# Designing a nanobody against a DUF86 domain-containing protein

Target, a DUF86 domain-containing protein from Bacillota: MVKAEVLRKRLEQMNASLNKIKRYKDISLDEFISDDIIQDVVEYNLFIAINMMADIATHIVIDEQLGSVNSMGDAFEILCQKGYISKEEVSLYKNMIGFRNILSHEYVKINKELVYSVAKNNIVDFQKFILFVHENFM

Starting nanobody, numbered sequentially along its chain: ELQLVESGGGLVQAGGSLTVSCAASGRTFSILLMGWSRQAPGKERELVAVILGDVLTGYADTVKGRFTISRDNAKNTLYLQMNSLKPEDTAMYYCAAYLDDNLDEEYWGQGTQVTVSG

The two are predicted to dock like this:
Amino acid sequence: MVKAEVLRKRLEQMNASLNKIKRYKDISLDEFISDDIIQDVVEYNLFIAINMMADIATHIVIDEQLGSVNSMGDAFEILCQKGYISKEEVSLYKNMIGFRNILSHEYVKINKELVYSVAKNNIVDFQKFILFVHENFM
Amino acid sequence: ELQLVESGGGLVQAGGSLTVSCAASGRTFSILLMGWSRQAPGKERELVAVILGDVLTGYADTVKGRFTISRDNAKNTLYLQMNSLKPEDTAMYYCAAYLDDNLDEEYWGQGTQVTVSG
């Protein structure tokens, strides 16, 4: 049984990072591409949000004894196999882990159009995950 | 070794539509990021669109709303649907990919020419 306090702290961190990104919800692509400070804020907080999401999923799988987690993506696959999330949601969450790996890689030039698109279009998907956790494990 | 081959380019009238595709072979299971770039004569190569996995997409401002990137993982094929084409879209279109186990290496195809007349 996963402890709600463990999840609550991580959900709070996830929400805090999402709120920082949402400060820039009205920024244009041209403005985003021209401002490396805004890019840094958005990229860092996306990295944190994805890490918190993966960590929450891992805690749930381990503490609910649903399976073994060997990589960040395993937790989402197991949640899907157990009927908690859809195959479409698994695909999206694993793609977010891939995106997070690009954000953390020292030598790969991060595609700023992709970062902008995620910041504009995919905040709702993080919020859906937060709601899923709250409804099912809190 | 990952190989990328573009196809589907050609001559099209302004306002028309065209789909280009990029067939991937080799280490396709390791592909993390794919994209389209273009280079017009006398211009720098510029990003057109990217896709991570099969869901997360980004577009250059000059093509947003007109172009759609997609990927069919079962066929290992990347697509670019180009609508409302303008003479300014005339360029050589290149497919690119990055592998998740070697993000330092960039893989490119040989390109396919798109020419928009009128």
């Amino acid at each position: 049984m996963v402890k709600a306090e463990v999840l609550r702290k991580r959900l709070e961190q996830m929400n805090a990072s999402l709120n920082k990104i949402k400060r820039y919800k009205d920024i244009s692509l041209d403005e985003f591409i021209s401002d490396d400070i805004i890019q840094d804020v958005v990229e860092y907080n996306l990295f944190i949000a994805i890490n918190m999401m993966a960590d929450i999923a891992t805690h749930i799988v381990i503490d609910e004894q649903l399976g073994s987690v060997n990589s960040m993506g395993d937790a989402f696959e197991i949640l899907c196999q157990k009927g908690y999330i859809s195959k479409e949601e698994v695909s999206l969450y694993k793609n977010m882990i891939g995106f997070r790996n690009i954000l953390s890689h020292e030598y790969v030039k991060i595609n700023k159009e992709l970062v902008y698109s995620v910041a504009k279009n995919n905040i709702v998907d993080f919020q859906k995950f937060i709601l899923f956790v709250h409804e099912n494990f809190m | 070794e990952l190989q990328l081959v573009e196809s589907g380019g050609g001559l099209v009238q302004a306002g028309g539509s065209l789909t280009v595709s990029c067939a991937a072979s080799g280490r396709t299971f390791s592909i993390l990021l794919m994209g389209w770039s273009r280079q017009a004569p006398g211009k720098e190569r510029e990003l057109v669109a990217v896709i991570l996995g099969d869901v997360l997409t980004g577009y250059a401002d000059t093509v947003k709303g007109r172009f759609t990137i997609s990927r069919d993982n079962a066929k290992n094929t990347l697509y670019l649907q180009m609508n409302s084409l303008k003479p300014e879209d005339t360029a050589m279109y290149y497919c690119a990919a990055y592998l998740d186990d070697n993000l330092d290496e960039e893989y490119w195809g040989q390109g396919t020419q798109v020419t928009v007349s009128g």

All structures and binding effects described here are computed predictions, not experimental measurements.

## CDR2 and the target's helices

What happens when V50->F/D54->A/L103->Y alters the binder's CDR2 and CDR3 together?

Result: Predicted binding is much weaker, and the starting design stays. Originally, V50 rests against target N111 and L114, D54 hydrogen-bonds to target S91 and N95, and L103 meets target H105 and V108. Alanine cannot make those side-chain bonds, and either new ring could cause crowding, but the candidate has no reliable pose to distinguish these possibilities.

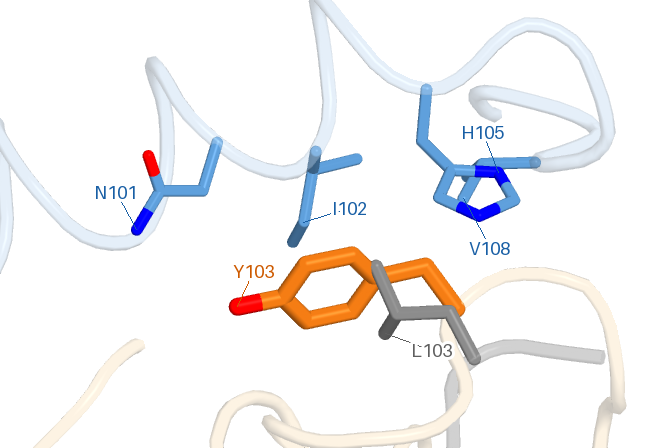
L103->Y is shown with the old side chain in gray, the new one in orange, and target N101, I102, H105 and V108 in blue. Each close-up shows one of several predicted models, with close polar atoms joined by dashes; the discussion ignores those that don't recur across predictions.

How does V50->Y fare on its own?

Result: Predicted affinity falls sharply, so valine is kept. No dependable binding arrangement emerges. The space beside target N111 and L114 probably suits a compact side chain better than a large aromatic ring.

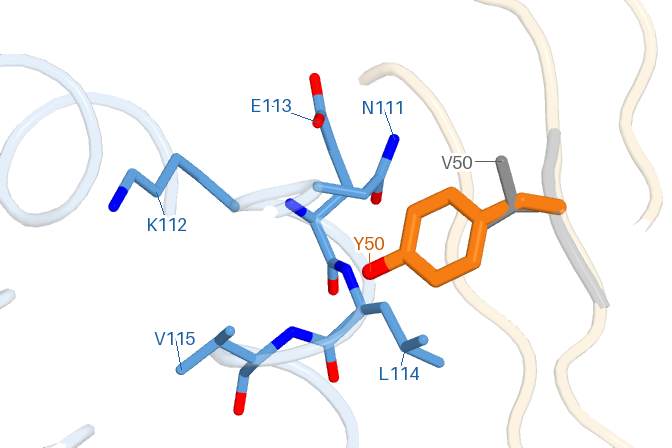
V50->Y is laid onto the earlier pose, beside target N111 through V115.

What follows from V55->G/N102->D/D104->E, with one substitution in CDR2 and two in CDR3?

Result: This candidate is predicted to bind much more weakly and is dropped. Beforehand, V55 only grazes target S91, L92 and N95, D104 brushes target H105 and Y107, and N102 has no consistent partner. Such light contacts do not explain the loss, and the new pose is uncertain. Glycine's flexibility or the added negative charge might contribute.

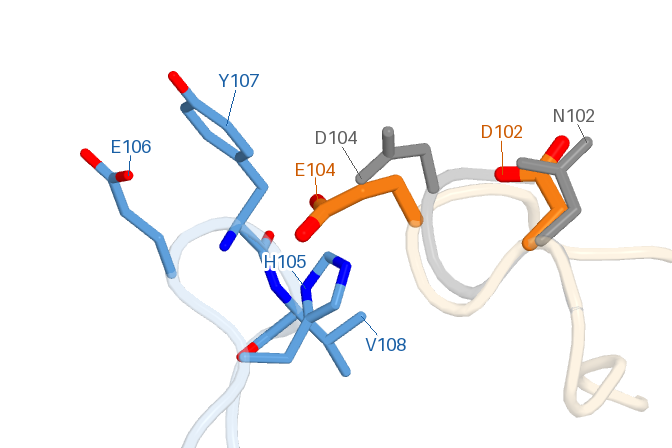
D104->E and N102->D are overlaid on the earlier pose near target H105, E106, Y107 and V108.

What does G58->A/D104->E do across the same two loops?

Result: Predicted affinity rises, making this the best design so far. Alanine's methyl group settles against target E113 and L114, which glycine hardly reaches, while E104 only skims target Y107. Elsewhere, binder L56 gains target F99 and binder D61 loses target L29. The added packing may help, but neither substitution can be credited separately.

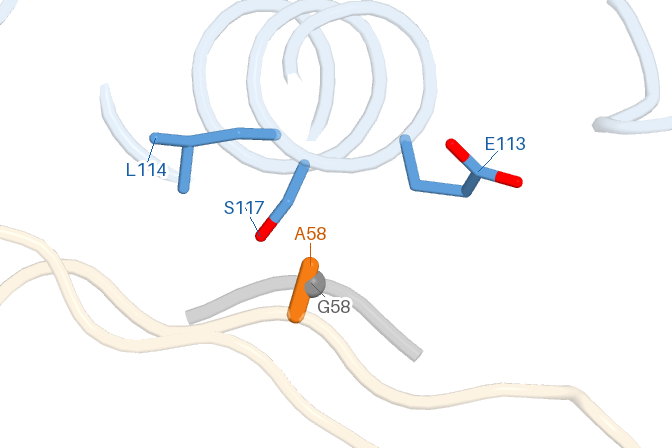
G58->A appears with target E113, L114 and S117.

How does CDR2 respond to L52->Y?

Result: Predicted binding is weaker, and leucine stays. In the best design so far, it nestles among target N95, G98, F99, I102 and L114. Tyrosine yields no trustworthy pose, suggesting that its rigid ring and polar hydroxyl fit this largely nonpolar patch poorly.

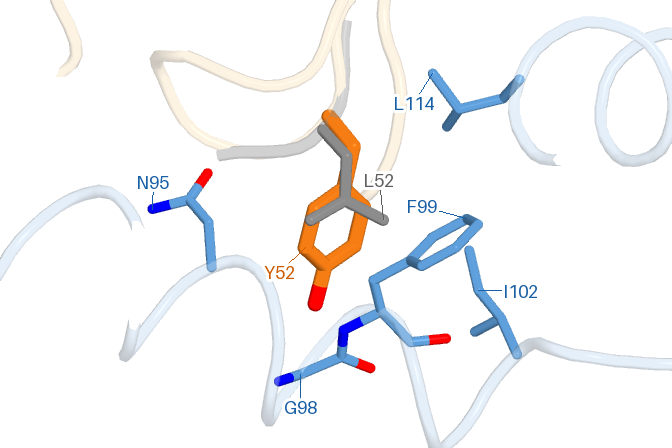
L52->Y is shown among target N95, G98, F99, I102 and L114.

## CDR3 and the other binding loops

What is the effect of Y98->R in CDR3?

Result: Predicted binding is much stronger, and arginine joins A58 and E104 in the best design so far. Tyrosine lies against target V108 and I110, whereas arginine keeps only V108. Binder V50 gains target N111, binder L103 gains target I102, and binder E104 gains target H105. Meanwhile, binder L47 and V50 leave target I110, and binder L52 leaves target I102. The flexible arginine may let the whole interface seat more favorably, since no salt bridge appears to account for the gain.

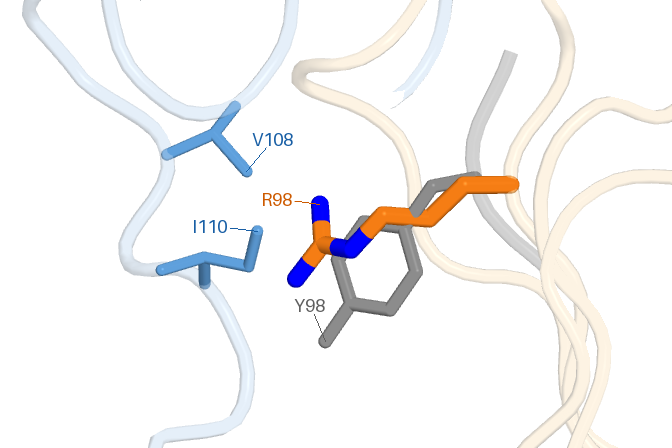
Y98->R appears beside target V108 and I110.

Back in CDR2, what comes of A58->F?

Result: Predicted affinity falls, so alanine remains. Phenylalanine keeps target E113 and L114 and also reaches target L29 and S117. Binder V55 and L56 gain packing too, but binder V50 loses target N111 and binder R98 loses target V108. The ring may tilt the nanobody away from that target loop, so extra local contact can carry a cost elsewhere.

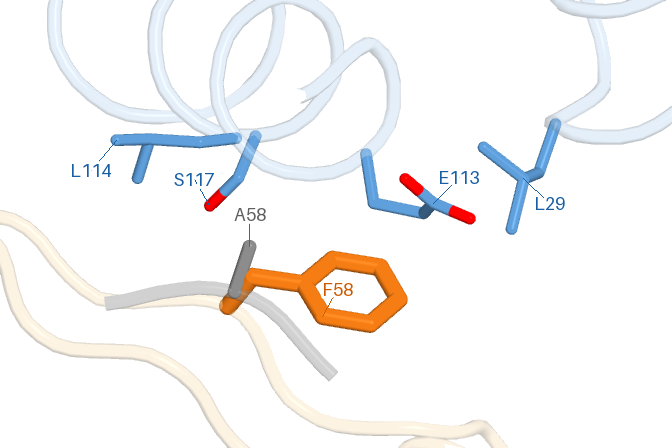
A58->F is drawn with target L29, E113, L114 and S117.

Does moving a side-chain branch with L32->I matter in CDR1?

Result: Predicted binding is essentially unchanged, and leucine is retained. It touches target G98 and I102, while isoleucine touches only G98. This particular contact with target I102 therefore seems dispensable.

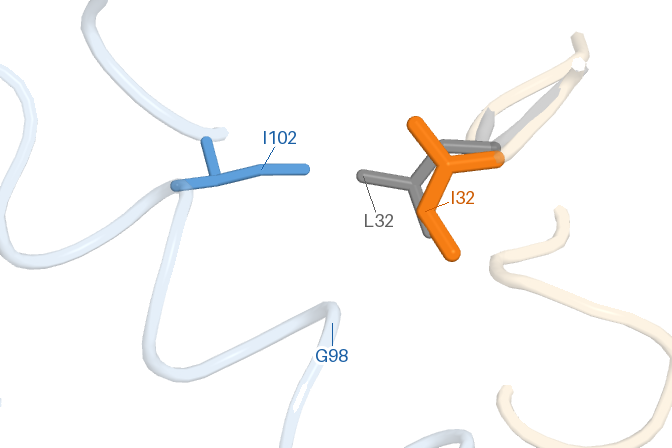
L32->I is shown next to target G98 and I102.

What happens when R98->Y/E104->D restores the starting CDR3?

Result: There is a large fall in predicted affinity, so R98 and E104 stay. Tyrosine contacts target I110 instead of V108, the shorter aspartate only brushes target H105 and Y107, and binder L103 loses target I102. This agrees with the earlier benefit of arginine, although the share due to position 104 cannot be separated.

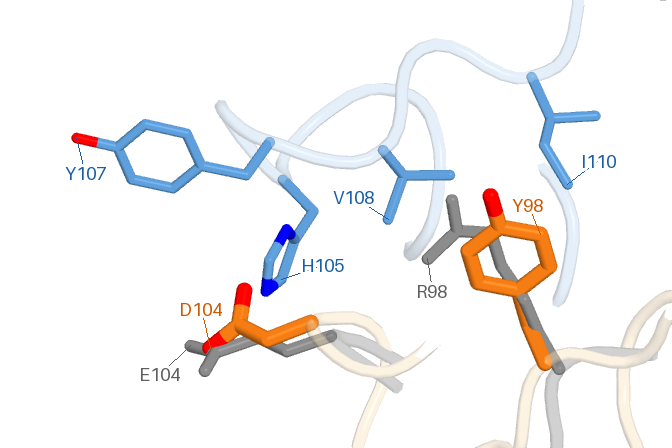
R98->Y and E104->D appear with target H105, Y107, V108 and I110.

## CDR2 and the surrounding interface

How does V55->S/A58->G/D100->E, spanning CDR2 and CDR3, compare?

Result: Predicted binding is stronger, and all three substitutions enter the best design so far. Serine hydrogen-bonds to target N95, where valine makes only glancing contact. Glycine gives up alanine's packing against target E113 and L114, and position 100 has no steady partner before or after. The new hydrogen bond is a plausible explanation, though it is not tested alone.

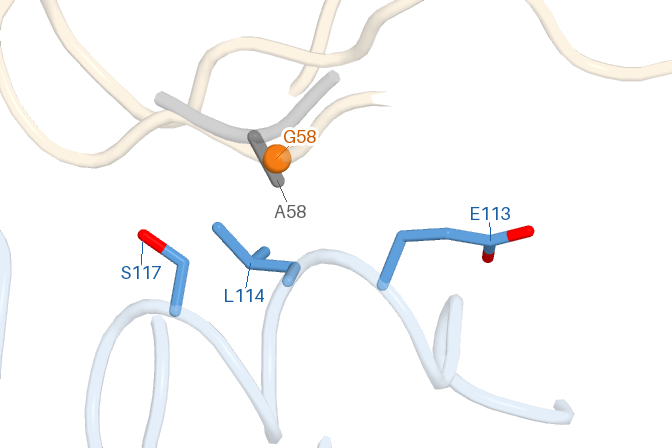
A58->G is shown beside target E113, L114 and S117.

What do V50->L/E104->W bring to CDR2 and CDR3?

Result: Predicted affinity falls steeply, and neither is kept. Position 50 still meets target N111, and position 104 still meets target H105 and Y107, so the contacts leave the loss unexplained. Leucine may fit less comfortably than valine, or tryptophan may be a poor replacement for a flexible, charged side chain.

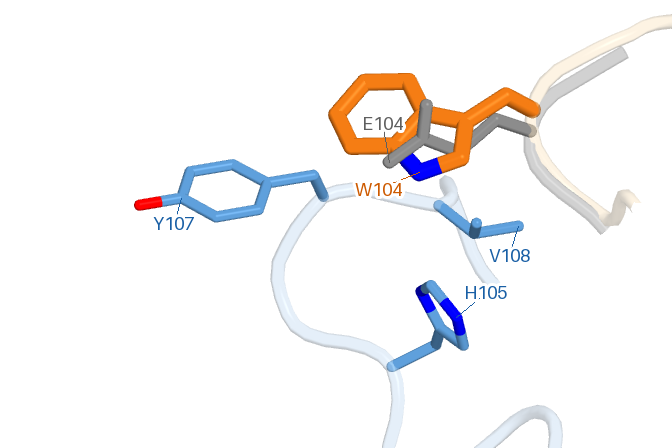
E104->W is drawn near target H105, Y107 and V108.

What is the outcome of L52->Y/D54->H/G58->R, all within CDR2?

Result: Much weaker predicted binding leaves the best design so far in place. The substitutions replace the leucine lying against target F99 and L114, remove the aspartate bonded to target N95, and add bulk near target E113. The candidate cannot be placed reliably. Crowding would fit the earlier results for Y52 and F58, but remains an inference.

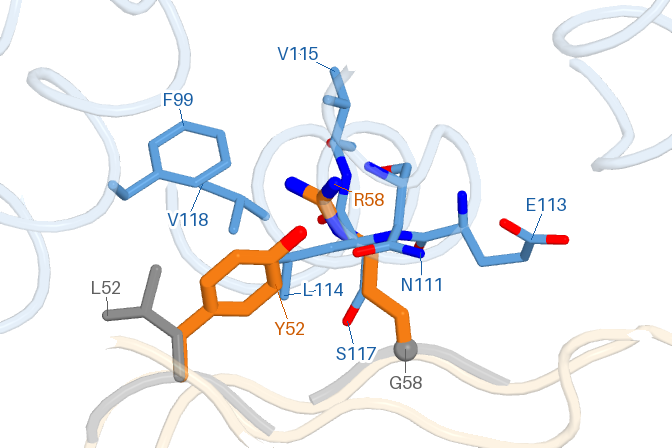
L52->Y and G58->R are laid onto the earlier pose among target residues including F99, E113, L114 and S117.

How does L32->I/L52->V/G53->K play out across CDR1 and CDR2?

Result: Predicted binding is weaker, and the candidate is set aside. I32 keeps target G98 and I102, and lysine rests against target N95, which glycine only grazes. The shorter V52 holds target F99 and L114 but loses target N95 and G98. Since L32->I alone makes little difference earlier, reduced reach at 52 or lost glycine flexibility at 53 seems the likelier cause.

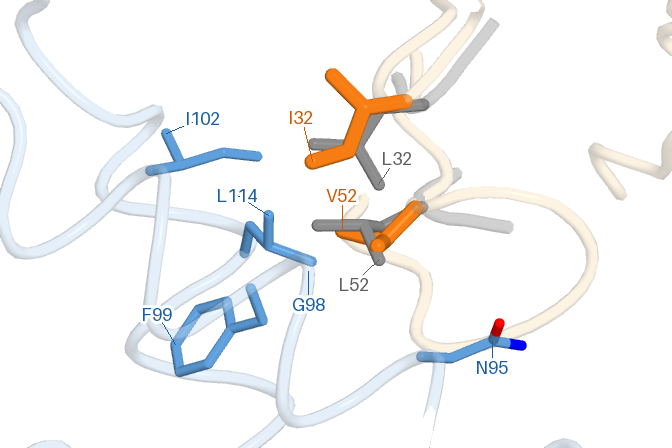
L52->V and L32->I appear with target N95, G98, F99, I102 and L114.

What changes with Y59->R/E104->M, in CDR2 and CDR3 respectively?

Result: Predicted affinity falls, so Y59 and E104 remain. Either residue at 59 only skims target L29 and E113, and methionine preserves packing against target H105 and Y107. The contacts offer no explanation, though both substitutions shift the binder's charge in the positive direction, which might matter.

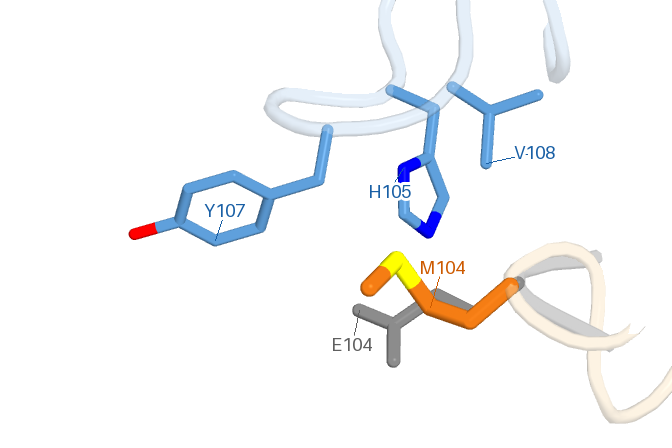
E104->M is shown by target H105, Y107 and V108.

Where does L52->T/G53->T/S55->D in CDR2 lead?

Result: Predicted binding is far weaker, and none of the three is adopted. No convincing pose is found. Threonine at 52 is shorter and more polar than the leucine covering target F99 and L114. Threonine at 53 restricts the backbone near target N95, and aspartate replaces the serine bonded to that residue. Any of these could contribute.

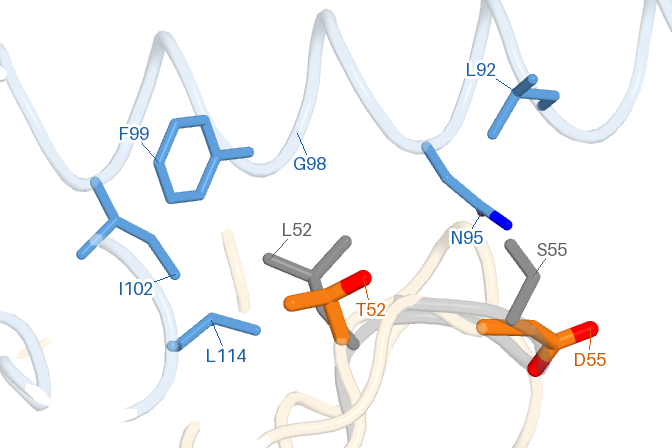
L52->T and S55->D are overlaid on the earlier pose near target L92, N95, G98, F99, I102 and L114.

## The interface as a whole

The best design overall carries V55->S/Y98->R/D100->E/D104->E, with position 58 back at glycine. Its predicted binding is much stronger than that of the starting nanobody, and its interface is modelled with confidence.

Final sequence: ELQLVESGGGLVQAGGSLTVSCAASGRTFSILLMGWSRQAPGKERELVAVILGDSLTGYADTVKGRFTISRDNAKNTLYLQMNSLKPEDTAMYYCAARLEDNLEEEYWGQGTQVTVSG

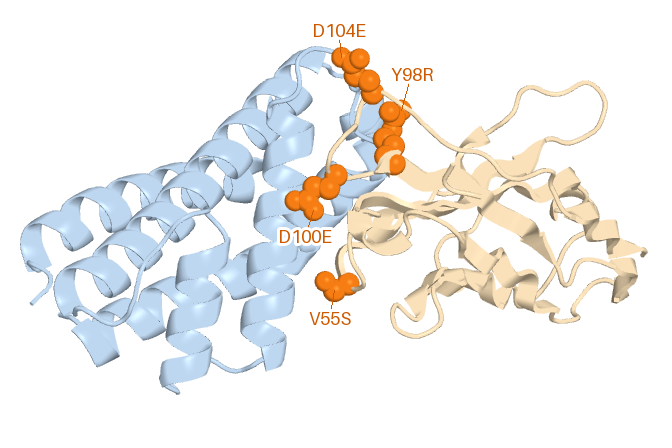
The final complex shows the target in pale blue and the binder in pale orange, with side chains that differ from the start as orange spheres.

The predictions favor aliphatic side chains against the target's helices. Binder L52 covers target N95, G98, F99 and L114, with L56 against target N95 and M96, and L32 and L33 around target I102. Small polar residues complement this packing: binder D54 and S55 hydrogen-bond to target N95, while T57 makes a backbone hydrogen bond with target S117. In the framework, L47 meets target E113.

Along the target's loop, the favored binder residues are a compact V50 by target N111, R98 by target V108, L103 by target H105, and E104 by target H105 and Y107. Arginine at 98 is the only gain traced to a single substitution, while support for S55, E100 and E104 comes from combinations.

The predictions argue against tyrosine at binder positions 50 and 52, and against phenylalanine at 58, where glycine or alanine is accommodated. Less certainly, they discourage shortening L52 or making position 104 hydrophobic. A side chain's fit with the rest of the interface appears to matter more than how much of the target it touches.